Substitutions in a minibinder against CutA

The target is the bacterial cation tolerance protein CutA.

Target sequence: MDLLAVFTTVANQGQADALARAAVEQRLAACVQTEAVRSTYRWHDEVTCEPEVRLMFKTSRARYPALEVLLLEQHPYELPAVFALPVVGATPEYLAWLRESLSA

Starting minibinder sequence: PTPAERAERRALRPGKRPRSDEGRVMKAAAVLARVFAELKEKGWLTPEVERRYAEMLEAVARPDLSREEKQKYLMAVVDAIARAIEANQ

This is the structural model for those sequences.
């Protein structure tokens, strides 16, 4: 099983909780962690900084397309940031738990 | 710009506005097109993925189908892709 860490960002904890619940309930992520962040970016020729909530989804390469579909369908942003990083290693018991969590 | 104008500009940022139902379906279909191309390059396409993908392309183009109906076709492709990837892992 190829493990991925998938990231996206939303405006507040309520939005983050909704996405996280949907992903876990549909077995598209084994777990989701959220954290408060501050995002600095250029918008309409201004650099702005605002609070956001970042989500990290633990999922498999096989489930990632379904997770990406869920995120693009349910994300509150029109142009959400969605990207994945490969997890190069994990303990065997953790991988077994992840595999079971993603299986019906 | 005045404080009111600045607040108004923040509220209208395109990247944080709600999306339309049609836009959501089209973006999901684009994800599946990218994944389909990746499976083709790897030689991992199955007859099931090819069939479901073709059906999904026809469905998303139909103006008479609701978002919920189109989503069923999207999910059939998703399930077929997951099976194809798992078979090749």
């Amino acid at each position: 099983m190829d493990l991925l860490a998938v990231f996206t960002t939303v405006a507040n904890q309520g939005q983050a909780d909704a996405l996280a619940r949907a992903a876990v309930e549909q077995r598209l992520a084994a777990c989701v962690q959220t954290e408060a962040v501050r995002s600095t970016y250029r918008w309409h020729d201004e650099v702005t900084c605002e609070p956001e909530v970042r989500l990290m989804f633990k999922t498999s390469r096989a489930r990632y397309p379904a997770l990406e579909v869920l995120l693009l369908e349910q994300h509150p942003y029109e142009l959400p940031a969605v990207f994945a990083l490969p997890v190069v290693g994990a303990t065997p018991e953790y991988l077994a738990w992840l595999r079971e969590s993603l299986s019906a | 710009p005045t404080p009111a104008e600045r607040a108004e500009r923040r509220a209208l940022r395109p990247g944080k506005r709600p999306r339309s139902d049609e836009g959501r379906v089209m973006k999901a279909a684009a994800v599946l097109a990218r994944v389909f191309a990746e499976l083709k390059e790897k030689g991992w396409l199955t007859p099931e993925v090819e069939r479901r993908y073709a059906e999904m392309l026809e469905a998303v183009a139909r103006p008479d189908l609701s978002r919920e109906e189109k989503q069923k076709y999207l999910m059939a492709v998703v399930d077929a892709i997951a099976r194809a990837i798992e078979a090749n892992q």

All structures and binding outcomes here are predicted, not measured.

The first variant puts isoleucine in place of Arg19, a binder loop residue that lies against the target's Leu72, Tyr77 and Glu78 and hydrogen-bonds to the backbone of Leu72 and Tyr77. Predicted binding is preserved, and the starting design remains the running best. Isoleucine keeps only the Glu78 contact, which suggests that those hydrogen bonds bring little net benefit.

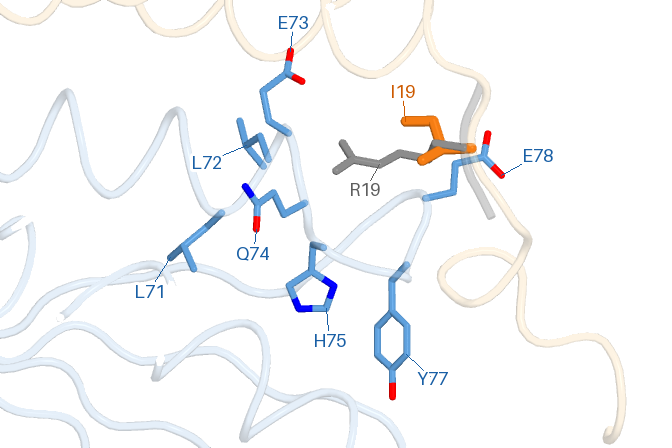
Isoleucine (orange) in place of binder Arg19 (gray), with target residues including Leu72, Tyr77 and Glu78 in blue. Each close-up shows one of several predicted models, with close polar atoms joined by dashes; the text counts only contacts that most of the models share.

Next comes glycine in place of Val78, which sits in the binder's fourth helix against the target's Ala66 and Val69. The modelled interaction strengthens greatly, and this becomes the running best. Glycine only grazes Ala66, while binder Ala82 gains contact with target Arg63. Removing the branched side chain may let the helix settle closer, outweighing glycine's usual cost to helix stability.

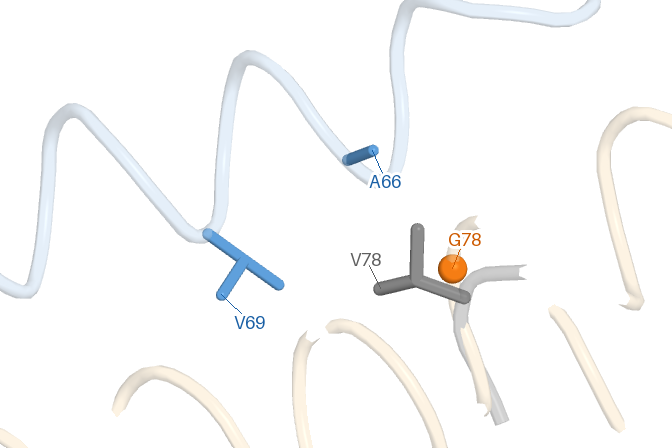
Glycine in place of binder Val78, with target Ala66 and Val69.

On that background, lysine goes in place of Arg13, a binder loop residue that hydrogen-bonds to target Tyr41, rests on Tyr41 and Trp43, and pairs with Glu50. The predicted interface is about as good as that of the running best, so arginine stays. Lysine merely brushes these residues, and binder Gln71 loses contact with target Glu73, apparently at little cost.

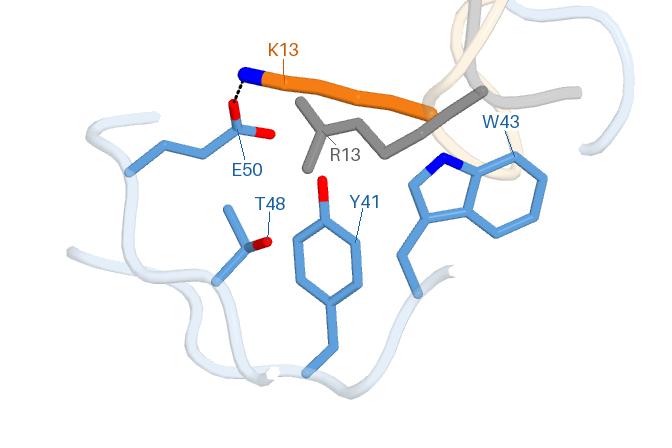
Lysine in place of binder Arg13, with target Tyr41, Trp43 and Glu50.

Another variant has proline in place of binder Arg19, which now touches target Tyr77 and Glu78 and hydrogen-bonds to the backbone of Leu72, His75 and Tyr77. It is predicted to enhance affinity and is carried forward. Proline gives up the hydrogen bonds but still lies against Tyr77 and Glu78. Since isoleucine brings no gain here, the benefit plausibly comes from the ring restraining the loop in a suitable shape.

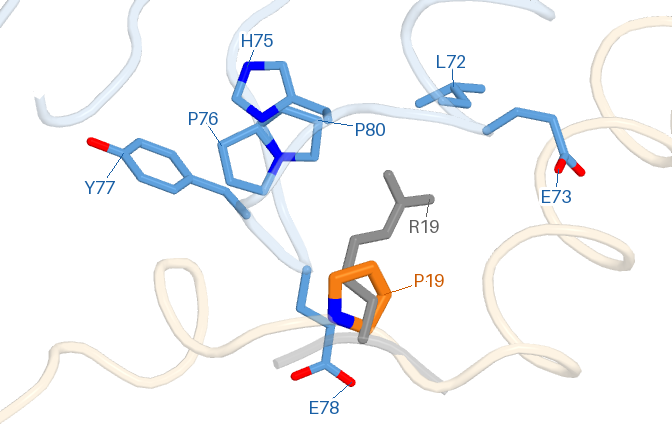
Proline in place of binder Arg19, with target Leu72, His75, Tyr77 and Glu78.

Glutamate in place of Ala82 alters a spot on the binder's fourth helix that touches target Ala62 and Arg63. Computed binding is essentially unchanged, and alanine is retained. Glutamate keeps both contacts and adds a salt bridge to Arg63, while binder Lys27 meets target Leu72. The new ion pair may only repay the cost of taking its charges out of water.

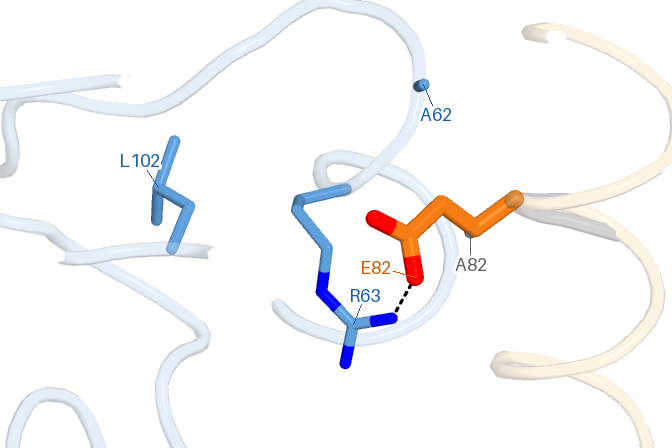
Glutamate in place of binder Ala82, with target Ala62 and Arg63.

In the binder's second helix, glutamate goes in place of Arg24, which leans on target Glu73 and hydrogen-bonds to the backbone of Glu73 and His75. With this substitution the predicted interaction weakens sharply, and the running best stands. The complex cannot be placed with confidence, so there are no new contacts to interpret. A carboxylate cannot donate hydrogen bonds to backbone carbonyls, and it would probably be repelled by Glu73.

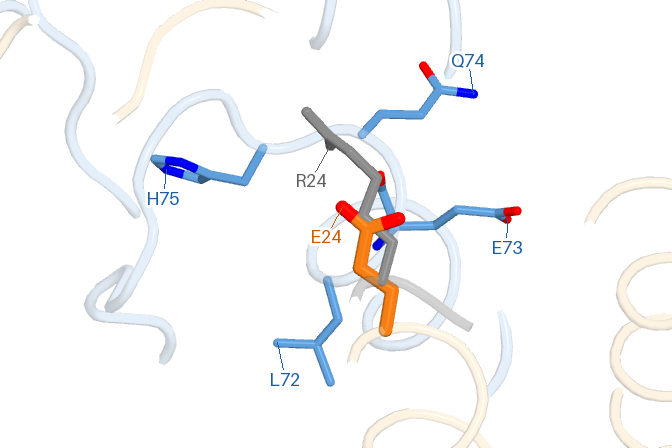
Glutamate in place of binder Arg24, with target Glu73, Gln74 and His75.

A turn along that helix, isoleucine goes in place of Lys27, which hydrogen-bonds to the backbone of target Glu78. The modelled interface is far worse than that of the running best, and the variant is dropped. Isoleucine finds target Leu72 but loses the hydrogen bond. Hydrophobic contact alone seems a poor exchange for a long, positively charged donor.

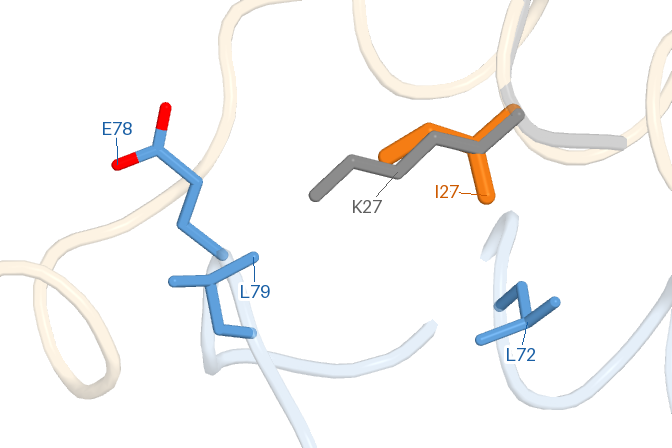
Isoleucine in place of binder Lys27, with target Leu72 and Glu78.

Back on the binder's fourth helix, arginine goes in place of Gln71, which rests against target Glu73. The variant is predicted to raise affinity and becomes the running best. Arginine keeps that contact and adds a salt bridge to Glu73, the likely source of the gain. Elsewhere, binder Arg24 gains a hydrogen bond to the target's Gln74 backbone, and binder Lys27 and Val31 meet target Leu72 and Val69, respectively. Binder Leu74 and Ala82 lose their respective contacts with target Glu73 and Ala62.

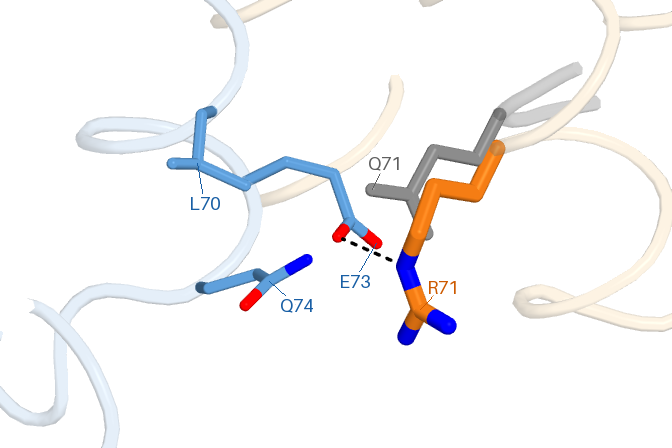
Arginine in place of binder Gln71, with target Leu70, Glu73 and Gln74.

Histidine in place of Arg10 changes a residue in the binder's first helix with no consistent target contact. Predicted binding holds level, and the substitution is not kept. Histidine only skims target Trp43 and His44, probably too lightly to matter. A salt bridge also appears between binder Arg17 and target Glu78, without evident benefit.

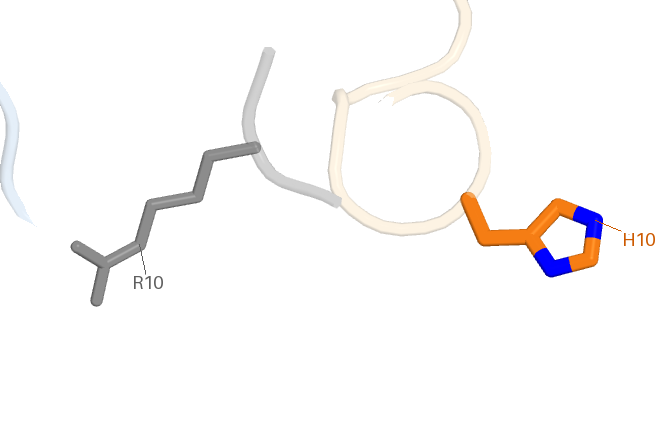
Histidine in place of binder Arg10, with the old binder overlaid on the new pose and no target residue near enough to draw.

Tyrosine then goes in place of binder Arg13, which at this stage lies on target Tyr41 and Trp43 and hydrogen-bonds to Tyr41. The computed interaction persists much as before, leaving the running best unchanged. Tyrosine retains only Trp43, but binder Arg10 reaches target Ala11 and Glu50, and binder Arg17 pairs with target Glu78. These neighbours may compensate, though the lysine variant also suggests a tolerant position.

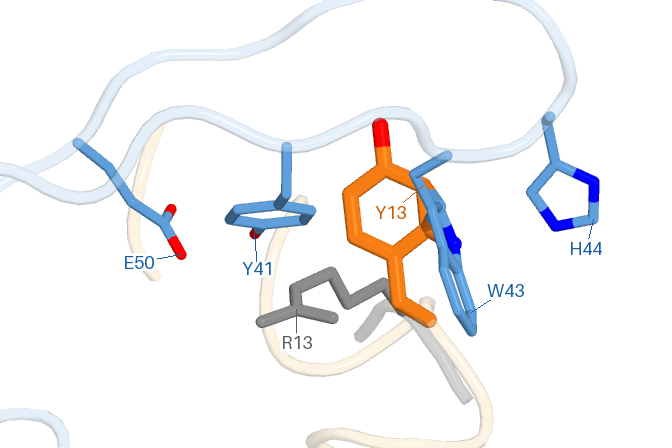
Tyrosine in place of binder Arg13, with target Tyr41, Trp43 and Glu50.

The next substitution is methionine in place of Ile81, which touches target Pro65 from the binder's fourth helix. The predicted interface roughly equals that of the running best, and isoleucine stays. Methionine makes no lasting target contact, but binder Ile85 picks up Pro65, perhaps covering the loss.

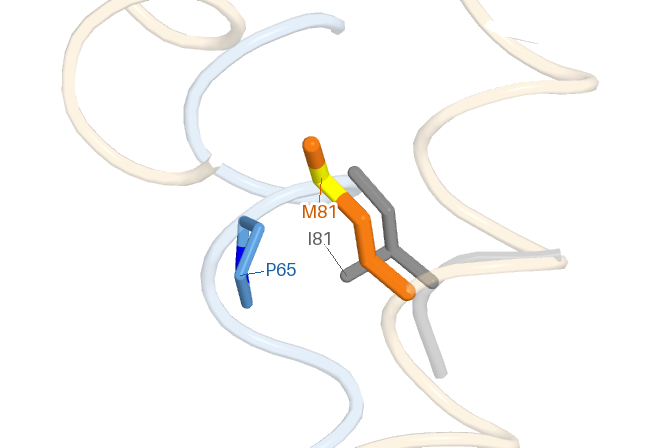
Methionine in place of binder Ile81, with target Pro65.

Histidine in place of Pro19 changes the binder loop where it rests on target Tyr77 and Glu78. This variant is predicted to lower affinity, so proline is retained. Histidine touches only Glu78, and binder Lys27 slips off target Leu72. That fits the idea that proline holds the loop in a shape that suits this surface.

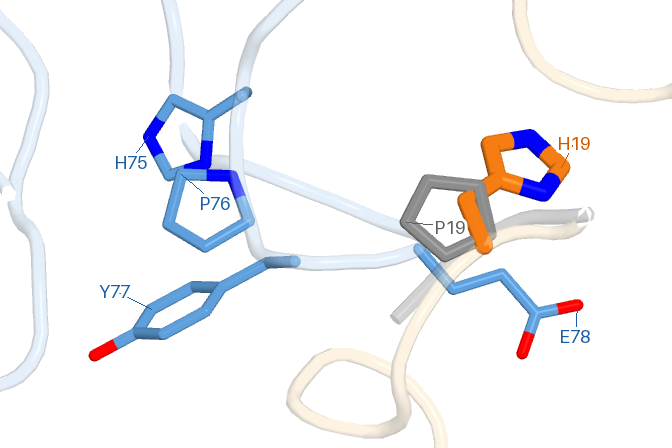
Histidine in place of binder Pro19, with target Tyr77 and Glu78.

In the binder's first helix, leucine goes in place of Arg9, which has no stable target partner in the running best. Modelled binding is maintained, and the substitution is set aside. Leucine reaches target His44, but this seemingly peripheral contact adds no clear advantage.

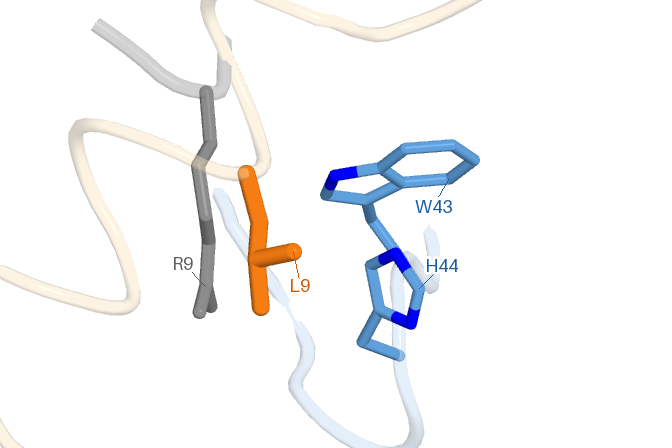
Leucine in place of binder Arg9, with target Trp43 and His44.

Arginine then goes in place of binder Lys27, which lies against target Leu72 and hydrogen-bonds to the Glu78 backbone. The predicted interaction strengthens, making this the running best. Arginine hydrogen-bonds to the target backbone at Leu72, His75, Tyr77 and Glu78, and packs against Leu72 and Pro80. Binder Arg17 also pairs with target Glu78, and binder Met75 meets target Ala66. The broad guanidinium group probably satisfies a cluster of carbonyls that lysine serves only partly and isoleucine cannot serve at all.

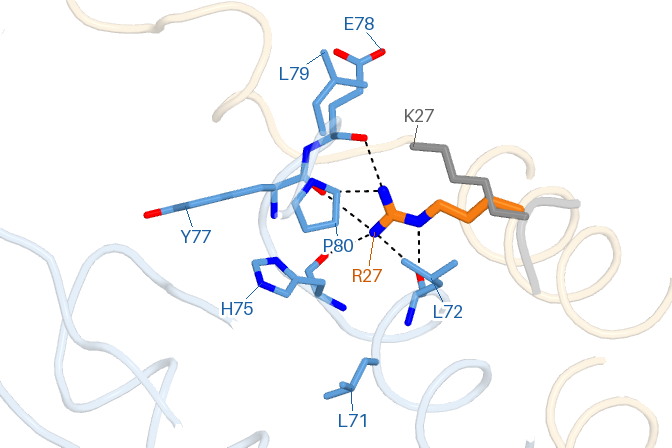
Arginine in place of binder Lys27, with target Leu72, His75, Tyr77, Glu78 and Pro80.

Isoleucine in place of Pro14 replaces a binder loop residue that sits on target Trp43. The computed interface is on a par with that of the running best, which stands. Isoleucine contacts target Thr48 and Glu50, its backbone hydrogen-bonds to target Tyr41, and binder Arg10 pairs with Glu50. Meanwhile, binder Arg13 leaves Trp43, and binder Gly15 loses its backbone hydrogen bonds to target Glu78 and Leu79. The gains and losses appear to cancel.

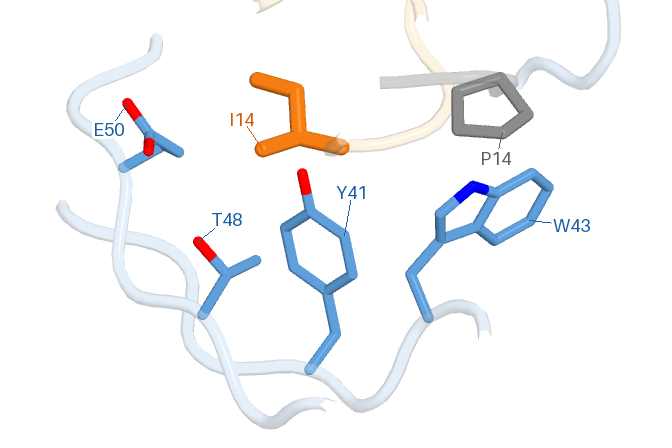
Isoleucine in place of binder Pro14, with the old binder overlaid on the new pose beside target Tyr41, Trp43, Thr48 and Glu50.

Another variant puts tyrosine in place of binder Arg24, which now touches target Glu73 and hydrogen-bonds to the backbone of Glu73, Gln74 and His75. It is expected to reduce affinity and is not kept. Tyrosine lies along the same residues but hydrogen-bonds only to the His75 backbone. Binder Pro19, Arg67 and Met75 lose their respective packing against target Tyr77, Glu73 and Ala66, although binder Ile85 gains target Pro65. As with glutamate, the likely problem is the loss of a cationic donor at the end of the target helix.

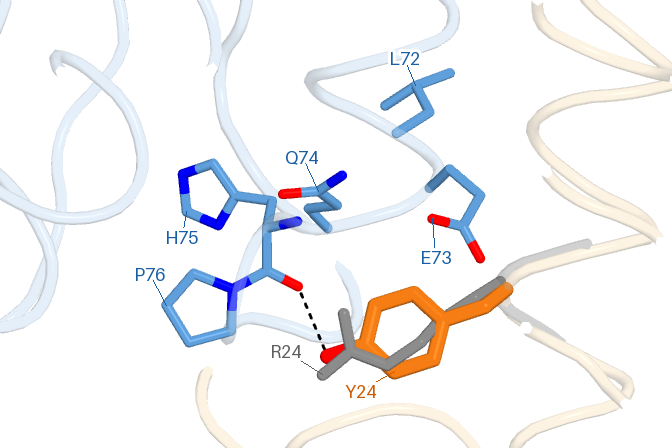
Tyrosine in place of binder Arg24, with target Glu73, Gln74 and His75.

At the binder's C terminus, tryptophan goes in place of Gln89, which makes only glancing contact with target Asp2 and Arg61. Predicted binding is about the same, and glutamine stays. Tryptophan lies against both and hydrogen-bonds to Asp2, while binder Ile85 meets target Pro65. The contacts do not explain the lack of improvement.

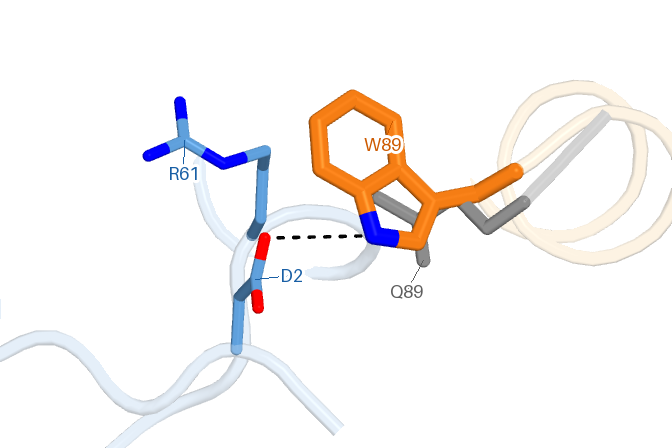
Tryptophan in place of binder Gln89, with target Asp2 and Arg61.

The best design overall carries proline in place of Arg19, arginine in place of both Lys27 and Gln71, and glycine in place of Val78. It is predicted to bind far better than the starting design, and its interface is modelled with confidence.

Final sequence: PTPAERAERRALRPGKRPPSDEGRVMRAAAVLARVFAELKEKGWLTPEVERRYAEMLEAVARPDLSREEKRKYLMAVGDAIARAIEANQ

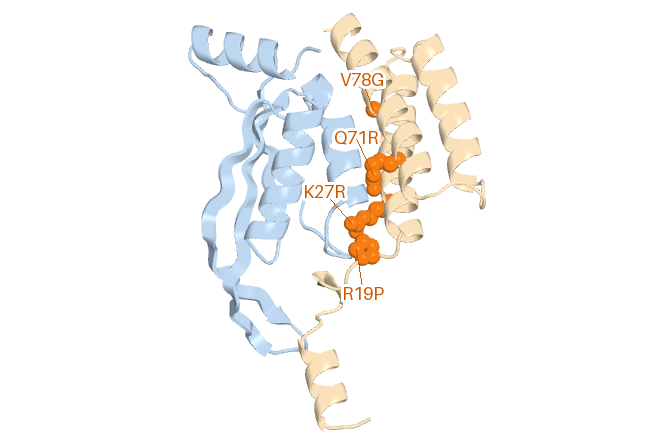
The whole final complex, with the target pale blue, the binder pale orange and the side chains that differ from the start as orange spheres.

The predictions favor a binder that offers positively charged hydrogen-bond donors to the target backbone from Leu72 to Glu78, where a helix ends and a loop begins. Arginine is the best of the residues tried at binder positions 24 and 27, and another at 71 pairs with target Glu73. They also favor proline at binder position 19, against target Tyr77 and Glu78, and minimal bulk at binder position 78, facing target Ala66 and Val69. Binder Val31, Leu32 and Val35 cover the target helix, and binder Lys16 and Arg34 form salt bridges, though no variant tests these residues.

The changes to avoid, on these predictions, are an acidic or aromatic residue at binder position 24, a purely hydrophobic one at 27, and trading the proline at 19 for histidine. The substitutions tried at binder positions 9, 10, 13, 14, 81, 82 and 89 make little difference to predicted binding, even when they add contacts.